Redesigning an antibody Fv against a bacterial PIN domain nuclease

The target is a bacterial PIN domain nuclease: MRILLDTHTFLWFIGGNPKLGNYARQVIENTENERLLSVVSLWEMSIKASIGKLRLNLTFPEILSKHIEGNAMKLLHIKPVHLDIVRSLPFHHKDPFDRLIIVQGQSENVLILSRDKVFDTYDKVQRIWEL

The starting Fv, numbered sequentially along each chain: VH: EVQLVESGGGLIQPGGSLRLSCAASGLDFDFDLMSWVRQAPGKGLEWVSVIEWDEDTSYADSVKGRFTISRDNSKNTLYLQMNSLRAEDTAVYYCARLAHDDDSWGQGTLVTVSS VL: DIQMTQSPSSLSASVGDRVTITCQASQDISEYLNWYQQKPGKAPKLLIYDANRLATGVPSRFSGSGSGTDFTFTISSLQPEDIATYYCQQVYDDPFTFGQGTRLEIK

The two are predicted to dock like this:
Amino acid sequence: MRILLDTHTFLWFIGGNPKLGNYARQVIENTENERLLSVVSLWEMSIKASIGKLRLNLTFPEILSKHIEGNAMKLLHIKPVHLDIVRSLPFHHKDPFDRLIIVQGQSENVLILSRDKVFDTYDKVQRIWEL
Amino acid sequence: EVQLVESGGGLIQPGGSLRLSCAASGLDFDFDLMSWVRQAPGKGLEWVSVIEWDEDTSYADSVKGRFTISRDNSKNTLYLQMNSLRAEDTAVYYCARLAHDDDSWGQGTLVTVSS
Amino acid sequence: DIQMTQSPSSLSASVGDRVTITCQASQDISEYLNWYQQKPGKAPKLLIYDANRLATGVPSRFSGSGSGTDFTFTISSLQPEDIATYYCQQVYDDPFTFGQGTRLEIK
């Protein structure tokens, strides 16, 4: 499967947070799955750090090396087509980071691994979390 | 190897304040879920508070509004500010890193609230 | 808050016995359940996570089962070093509440 993690899912995985749950963790740990993290999630982390809502000792190159490459995840970049789609995306979310991740899921035909059930309100989005 | 060491416990009168500290070593503190768990003498475990990577916090109803959890990732230190202390807050307070498949706990620090 | 009800509150058994402790959640928590062992004067130690998976280094005589609201913890053959208090904890949603504990003693 091709799986796009949302920001919380990624952070819960690298932090060992029990909220991730067994099924979601197994999906991420299954090396036959292509595990994607959006660059939008890194940008969200950077913004939170700049406003004091995330305190990082690691630099972003260190986060990339240790937590993304170290877990054999692929970084999904923003394409111009994603930006065009987001212009007309319904506002079920107000968060611009989530909105771009949703559009990437739609455009790249990937499953989104997220606990957030609001993702289910969008057309052409397949969210997984539990069996 | 993860090590957690609590400090700041002691004897305090009702209505007083204490600040607990938990010094962490052997881990990357940035993303870990950190928590305080307490145990009154002869009683069971009670979850007190948790702080997420984004400093989102949660508290047990029994301490909400009186206790504040915080973290200083540059010092690998977790804090619990305890205000308006009551006799029922008397307990050993544990600092814990709770991971889904593993855990790390400190030795605990005793807080006694008594006249 | 999700309430966790443990049974029994205390238990006496002989070395070699099979020991069973139950935990009931006040709502469906899927498999988001941990079991801890606490020996006197020590911090708790994780034994079982995700309801049925052994933590690293935990002997295979310990096991867990269940999902939803009803969970079971089992020691297949009790050893003298298993004297402790055992706790379940839900990790489905904040606050991560504990059961009240089960004190296990050797006859």

All structures and binding effects described here are predicted by computation, not measured experimentally.

What does VH p.Asp30Ser / VL p.Tyr92Asp do to the starting design? VH Asp30 lies against target Leu56 and hydrogen-bonds to Asn57 and the Leu58 backbone, while the VL Tyr92 backbone bonds to target Arg115. Predicted binding is essentially unchanged, so the start remains the incumbent. VL Asp92 adds a salt bridge to Arg115, but VH Ser30 keeps only an Asn57 bond, and bridges to target Lys66 and Arg55 disappear. Gains and losses may cancel.

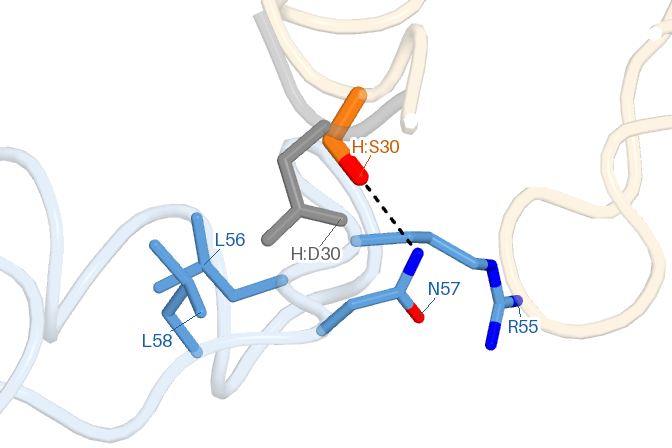
VH p.Asp30Ser near target Asn57 and Leu58, with the old side chain gray, the new one orange and target residues blue. Each close-up shows one of several predicted models, with close polar atoms joined by dashes; the text counts only contacts that most of the models share.

How does VH p.Leu98Ile / VL p.Tyr32Phe / VL p.Arg53Lys fare? VH Leu98 grazes target Gly16 and Pro18, VL Tyr32 rests on Lys19 and Gly21, and VL Arg53 hydrogen-bonds to Asn22. This design is predicted to bind more weakly and is dropped. VH Ile98 meets Pro18 and VL Lys53 retains its bond, but VL Phe32 leaves Lys19 and VL Asp50 leaves Asn22. Thinner packing could matter, though no single replacement can be blamed.

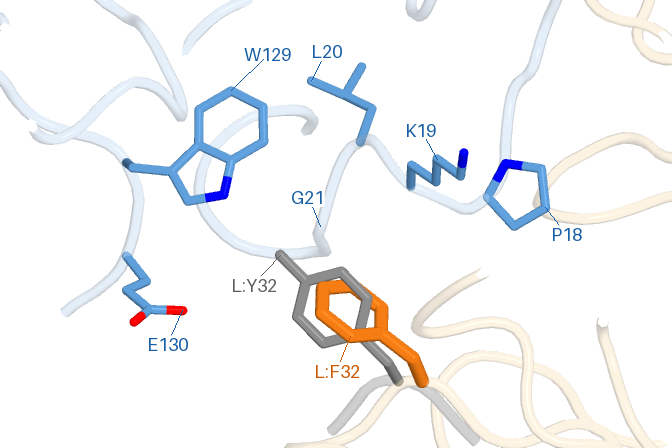
VL p.Tyr32Phe beside target Lys19 and Gly21.

What follows from VH p.Phe31Trp / VH p.Asp32His? In CDR-H1, Phe31 sits among target Leu11, Ile14, Met45, Leu56 and Ile63, while Asp32 brushes Gly15. The pair scores level with the incumbent, which stays. VH Trp31 keeps those hydrophobic partners and hydrogen-bonds to target His67, and VH His32 bonds to the Gly15 backbone. The pocket apparently accepts a larger ring, although contacts lost at target Leu58 and Pro18 may offset any benefit.

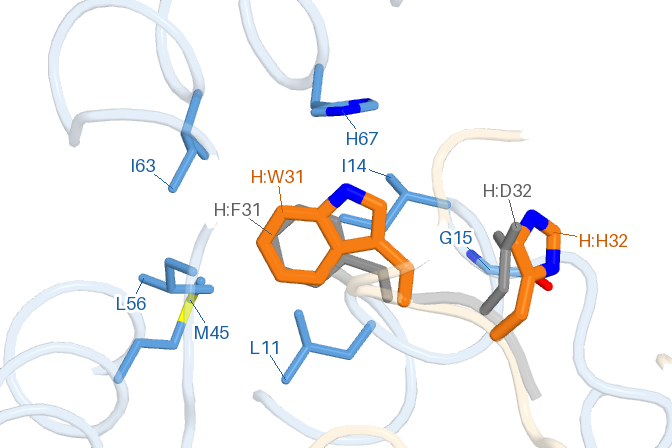
VH p.Phe31Trp / VH p.Asp32His with target Leu11, Gly15, Leu56 and His67.

And VH p.Phe31Leu / VL p.Phe96Val? The first phenylalanine occupies that pocket; the second, in CDR-L3, leans on target Lys19. The predicted loss is large, and the pair is discarded. No reliable complex emerges, so new contacts are unknown. Smaller aliphatic side chains might leave gaps at either site.

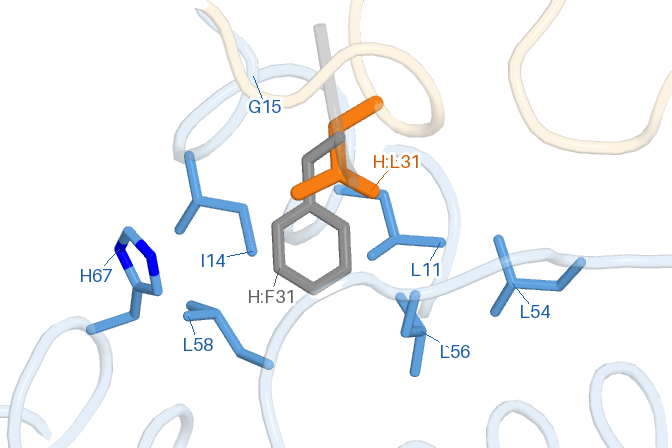
VH p.Phe31Leu among target Leu11, Ile14 and Leu56.

Where does VL p.Tyr32Phe / VL p.Asp50Ser lead? VL Tyr32 covers target Lys19 and Gly21, and VL Asp50 touches Asn22. Predicted affinity holds steady, and the incumbent stands. VL Phe32 again touches only Gly21 and VL Ser50 scarcely reaches Asn22, while VL Asp93 gains a salt bridge to target Arg115. The tyrosine hydroxyl seems dispensable here, suggesting that the second step's loss involved its other replacements.

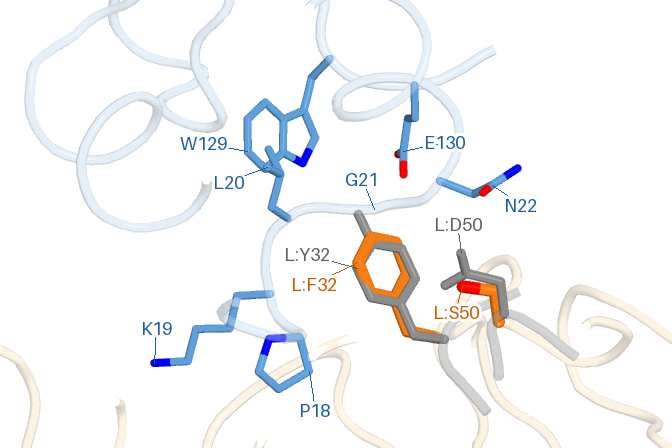
VL p.Tyr32Phe / VL p.Asp50Ser beside target Lys19, Gly21 and Asn22.

What happens with VH p.His100Pro / VL p.Asp50Glu? His100, in CDR-H3, makes a backbone-to-backbone hydrogen bond with target Gly16, touches Pro18 and bonds to Arg25; VL Asp50 meets Asn22. Predicted binding is weaker, so neither is kept. VL Glu50 reaches Arg25 with a salt bridge, but VH Pro100 merely rests against Gly16, Asn17 and Arg25. Proline has no backbone NH and restricts loop shape, which may explain the missing Gly16 bond and the decline.

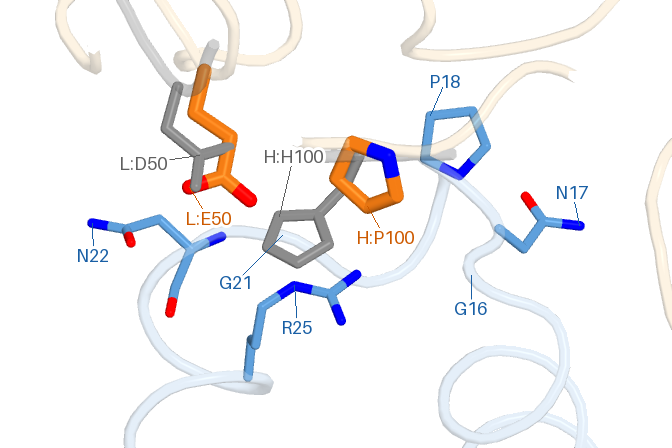
VH p.His100Pro / VL p.Asp50Glu near target Gly16, Asn22 and Arg25.

What about VH p.Leu33Glu / VL p.Tyr32Val / VL p.Arg53Lys? The original residues contact, respectively, target Pro18, Lys19 with Gly21, and Asn22. Predicted affinity decreases, and the incumbent stays. The model finds no dependable binding arrangement, leaving the cause open; removing the VL Tyr32 ring is one candidate.

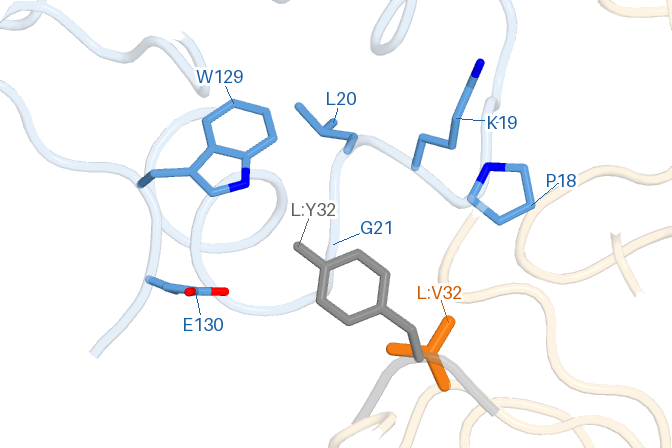
VL p.Tyr32Val near target Lys19 and Gly21.

How does the interface respond to VH p.Phe31His / VH p.Glu55Asp? VH Phe31 fills the hydrophobic pocket, and VH Glu55 forms a salt bridge with target Arg55. The variant scores far below the incumbent and is set aside. Its placement is too uncertain to read contacts from. A polar imidazole probably suits the pocket poorly, though the shorter acid could contribute.

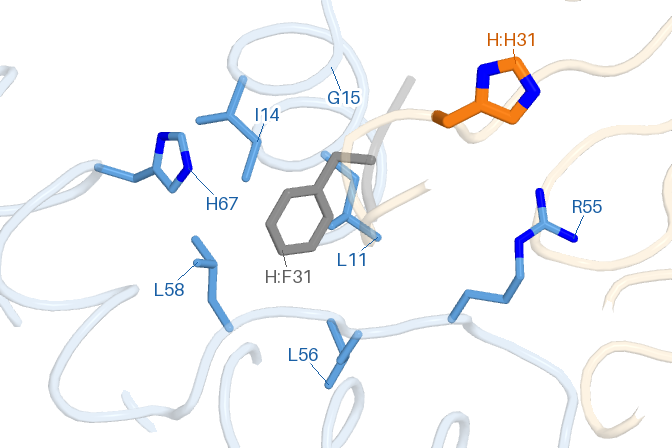
VH p.Phe31His among target Leu11, Ile14 and Leu56.

What comes of VH p.Trp53Tyr / VH p.His100Thr? Trp53, in CDR-H2, lies against target Leu11, Lys48 and Leu54, while VH His100 engages Gly16, Pro18 and Arg25. This design is predicted to bind more tightly and becomes the incumbent. VH Tyr53 trades Lys48 for Trp12 and hydrogen-bonds to His8. VH Thr100 preserves the Gly16 and Arg25 bonds and adds others to the Gly16 and Asn17 backbone, while VL Ser30 reaches target Glu130. A closer fit at either site could be responsible.

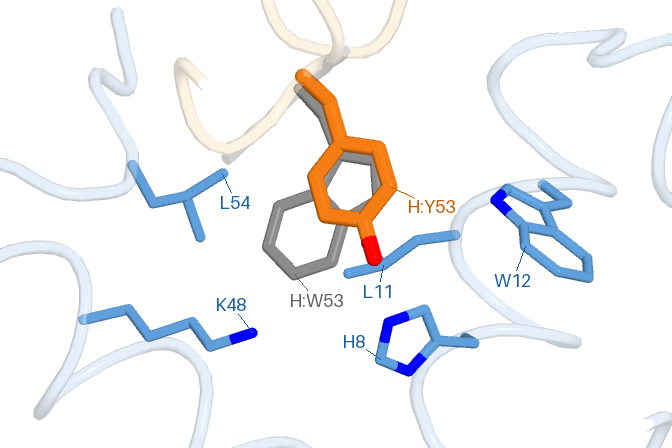
VH p.Trp53Tyr with target His8, Leu11, Trp12, Lys48 and Leu54.

What is the effect of VH p.Tyr53Ile / VL p.Tyr32Ile / VL p.Tyr92Ser? VH Tyr53 touches target Leu11, Trp12 and Leu54; VL Tyr32 now hydrogen-bonds to Trp129 and the Lys19 backbone; VL Tyr92 lies along Arg115. Predicted affinity decreases sharply, and all three are rejected. VH Ile53 misses Trp12, VL Ile32 loses both bonds, and VL Ser92 abandons Arg115. Removing these broad rings together probably costs too much contact surface.

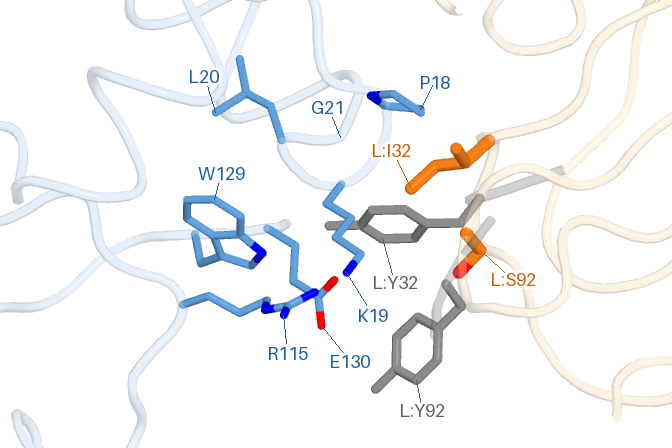
VL p.Tyr32Ile / VL p.Tyr92Ser near target Lys19, Arg115 and Trp129.

How does VH p.Asp28Ser / VH p.Tyr53Asp compare? VH Asp28 pairs with target Lys66 and bonds to His67, while VH Tyr53 covers Leu11, Trp12 and Leu54. The result is a predicted loss, leaving the incumbent in place. VH Ser28 only skims Asn57, and VH Asp53 retains just Leu11. Both the broken salt bridge and a charge beside hydrophobic residues are plausible costs.

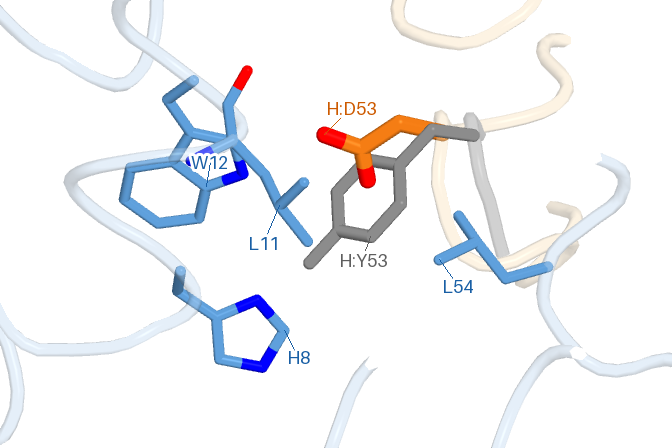
VH p.Tyr53Asp facing target Leu11, Trp12 and Leu54.

What does VH p.Leu98Phe / VH p.Thr100Leu bring? VH Leu98 is at the fringe of target Gly16 and Pro18, and VH Thr100 hydrogen-bonds to Gly16, Asn17 and Arg25. Predicted binding is stronger, and both replacements carry forward. VH Leu100 keeps only the backbone bond to Gly16 but nestles against Pro18, Gly21 and Arg25. VH Arg97 now bonds to the target Gly15 backbone, and VH Asp101 replaces VL Asp50 as Arg25's charge partner. Better packing may outweigh the lost bonds; VH Phe98 still makes little contact, so any effect it has is probably indirect.

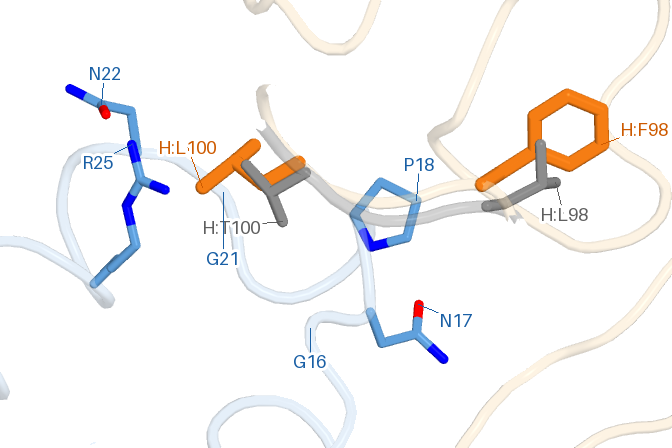
VH p.Leu98Phe / VH p.Thr100Leu beside target Gly16, Pro18, Gly21 and Arg25.

And what of VH p.Glu55Gln / VL p.Arg53Ser? VH Glu55 now rests on target Lys53 and Arg55 without a salt bridge, and VL Arg53 touches Asn22. Predicted affinity hardly moves, so the incumbent is retained. VH Gln55 keeps only Lys53, and VL Ser53 all but loses Asn22. Neither original charge appears essential here.

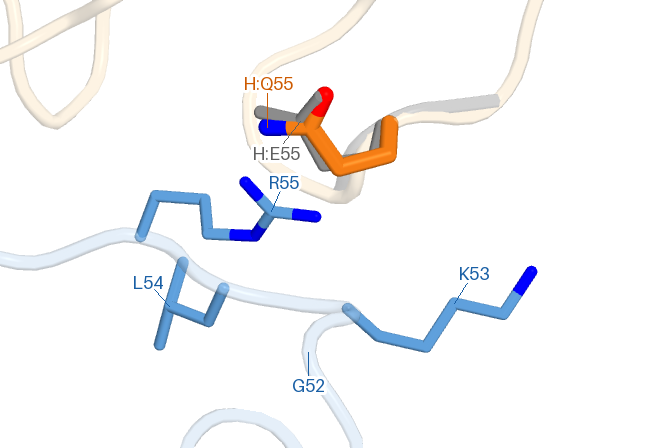
VH p.Glu55Gln near target Lys53 and Arg55.

How does VL p.Tyr32Gly / VL p.Tyr49Ser turn out? VL Tyr32 contacts target Lys19, Gly21 and Trp129, whereas framework Tyr49 only brushes Asn22 and Arg25. The pair scores below the incumbent and is not adopted. Neither new residue holds a lasting target contact. Losing the well-engaged VL Tyr32 ring is the likelier cause, although VL Tyr49 may support nearby loops.

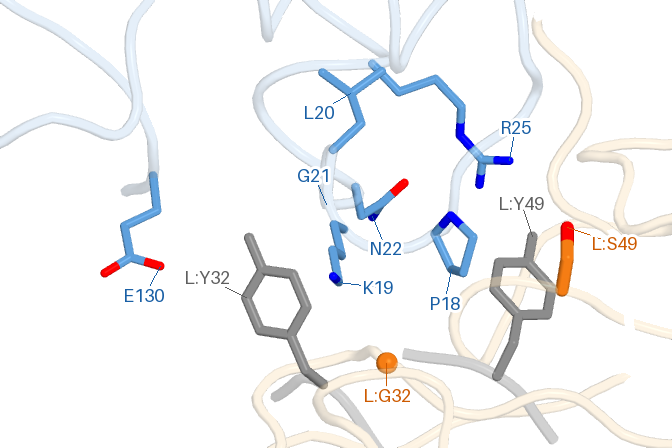
VL p.Tyr32Gly / VL p.Tyr49Ser near target Lys19, Gly21, Asn22 and Arg25.

What results from VH p.Leu33Glu / VH p.Glu52Asp / VH p.Glu55Met? VH Leu33 now just grazes target Asn17, VH Glu52 bonds to Asn17 and pairs with Lys19, and VH Glu55 lies along Lys53 and Arg55. There is a predicted gain, making this the incumbent. VH Glu33 takes over the Asn17 bond and joins VH Asp52 in salt bridges to Lys19. VH Met55 lies against Lys53 and Arg55, whose long hydrocarbon stems suit it, while VH Tyr53 exchanges His8 and Trp12 for Leu54. The extra acid at Lys19 may help. Since VH p.Leu33Glu also appeared in the seventh step's predicted loss, its accompanying residues seem to matter.

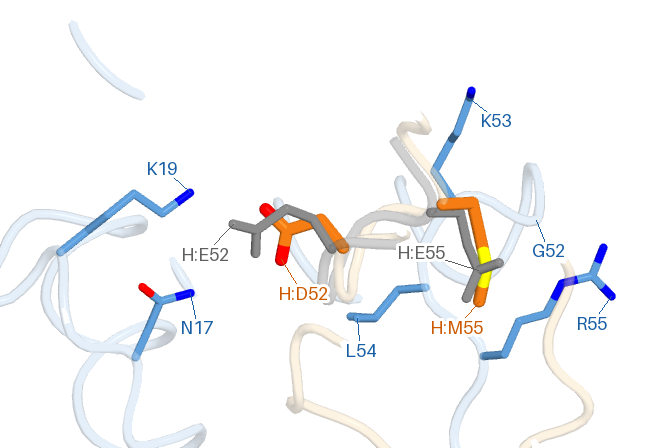
VH p.Glu52Asp / VH p.Glu55Met with target Asn17, Lys19, Lys53 and Arg55.

This last incumbent is the best overall, with a confidently modelled interface and predicted binding far stronger than the start's. It carries VH p.Leu33Glu / p.Glu52Asp / p.Trp53Tyr / p.Glu55Met / p.Leu98Phe / p.His100Leu, with VL unchanged.

Its sequences are: VH: EVQLVESGGGLIQPGGSLRLSCAASGLDFDFDEMSWVRQAPGKGLEWVSVIDYDMDTSYADSVKGRFTISRDNSKNTLYLQMNSLRAEDTAVYYCARFALDDDSWGQGTLVTVSS VL: DIQMTQSPSSLSASVGDRVTITCQASQDISEYLNWYQQKPGKAPKLLIYDANRLATGVPSRFSGSGSGTDFTFTISSLQPEDIATYYCQQVYDDPFTFGQGTRLEIK

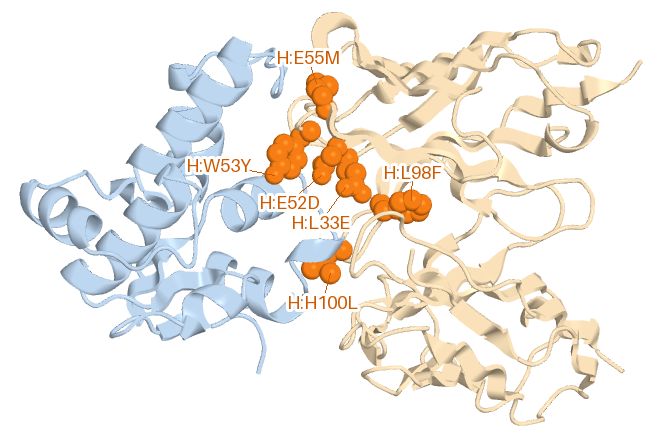
The final complex, target pale blue and binder pale orange, with side chains that differ from the start as orange spheres.

So what does this target want? The predictions favor a large hydrophobic aromatic at VH 31 for the pocket around target Leu11, Ile14 and Leu56, tyrosine at VH 53, and a ring at VL 32 beside target Gly21. They favor leucine at VH 100, with its backbone bond to target Gly16 intact. Acids suit the target's basic residues: VH 33, VH 52 and VL 94 at Lys19, VH 28 at Lys66, and VH 101 at Arg25. VH 55 and VL 53 appear more permissive.

The predictions argue against leucine or histidine at VH 31, isoleucine or aspartate at VH 53, proline at VH 100, and nonaromatic residues at VL 32. Every replacement was tried alongside others, so these individual preferences remain inferences.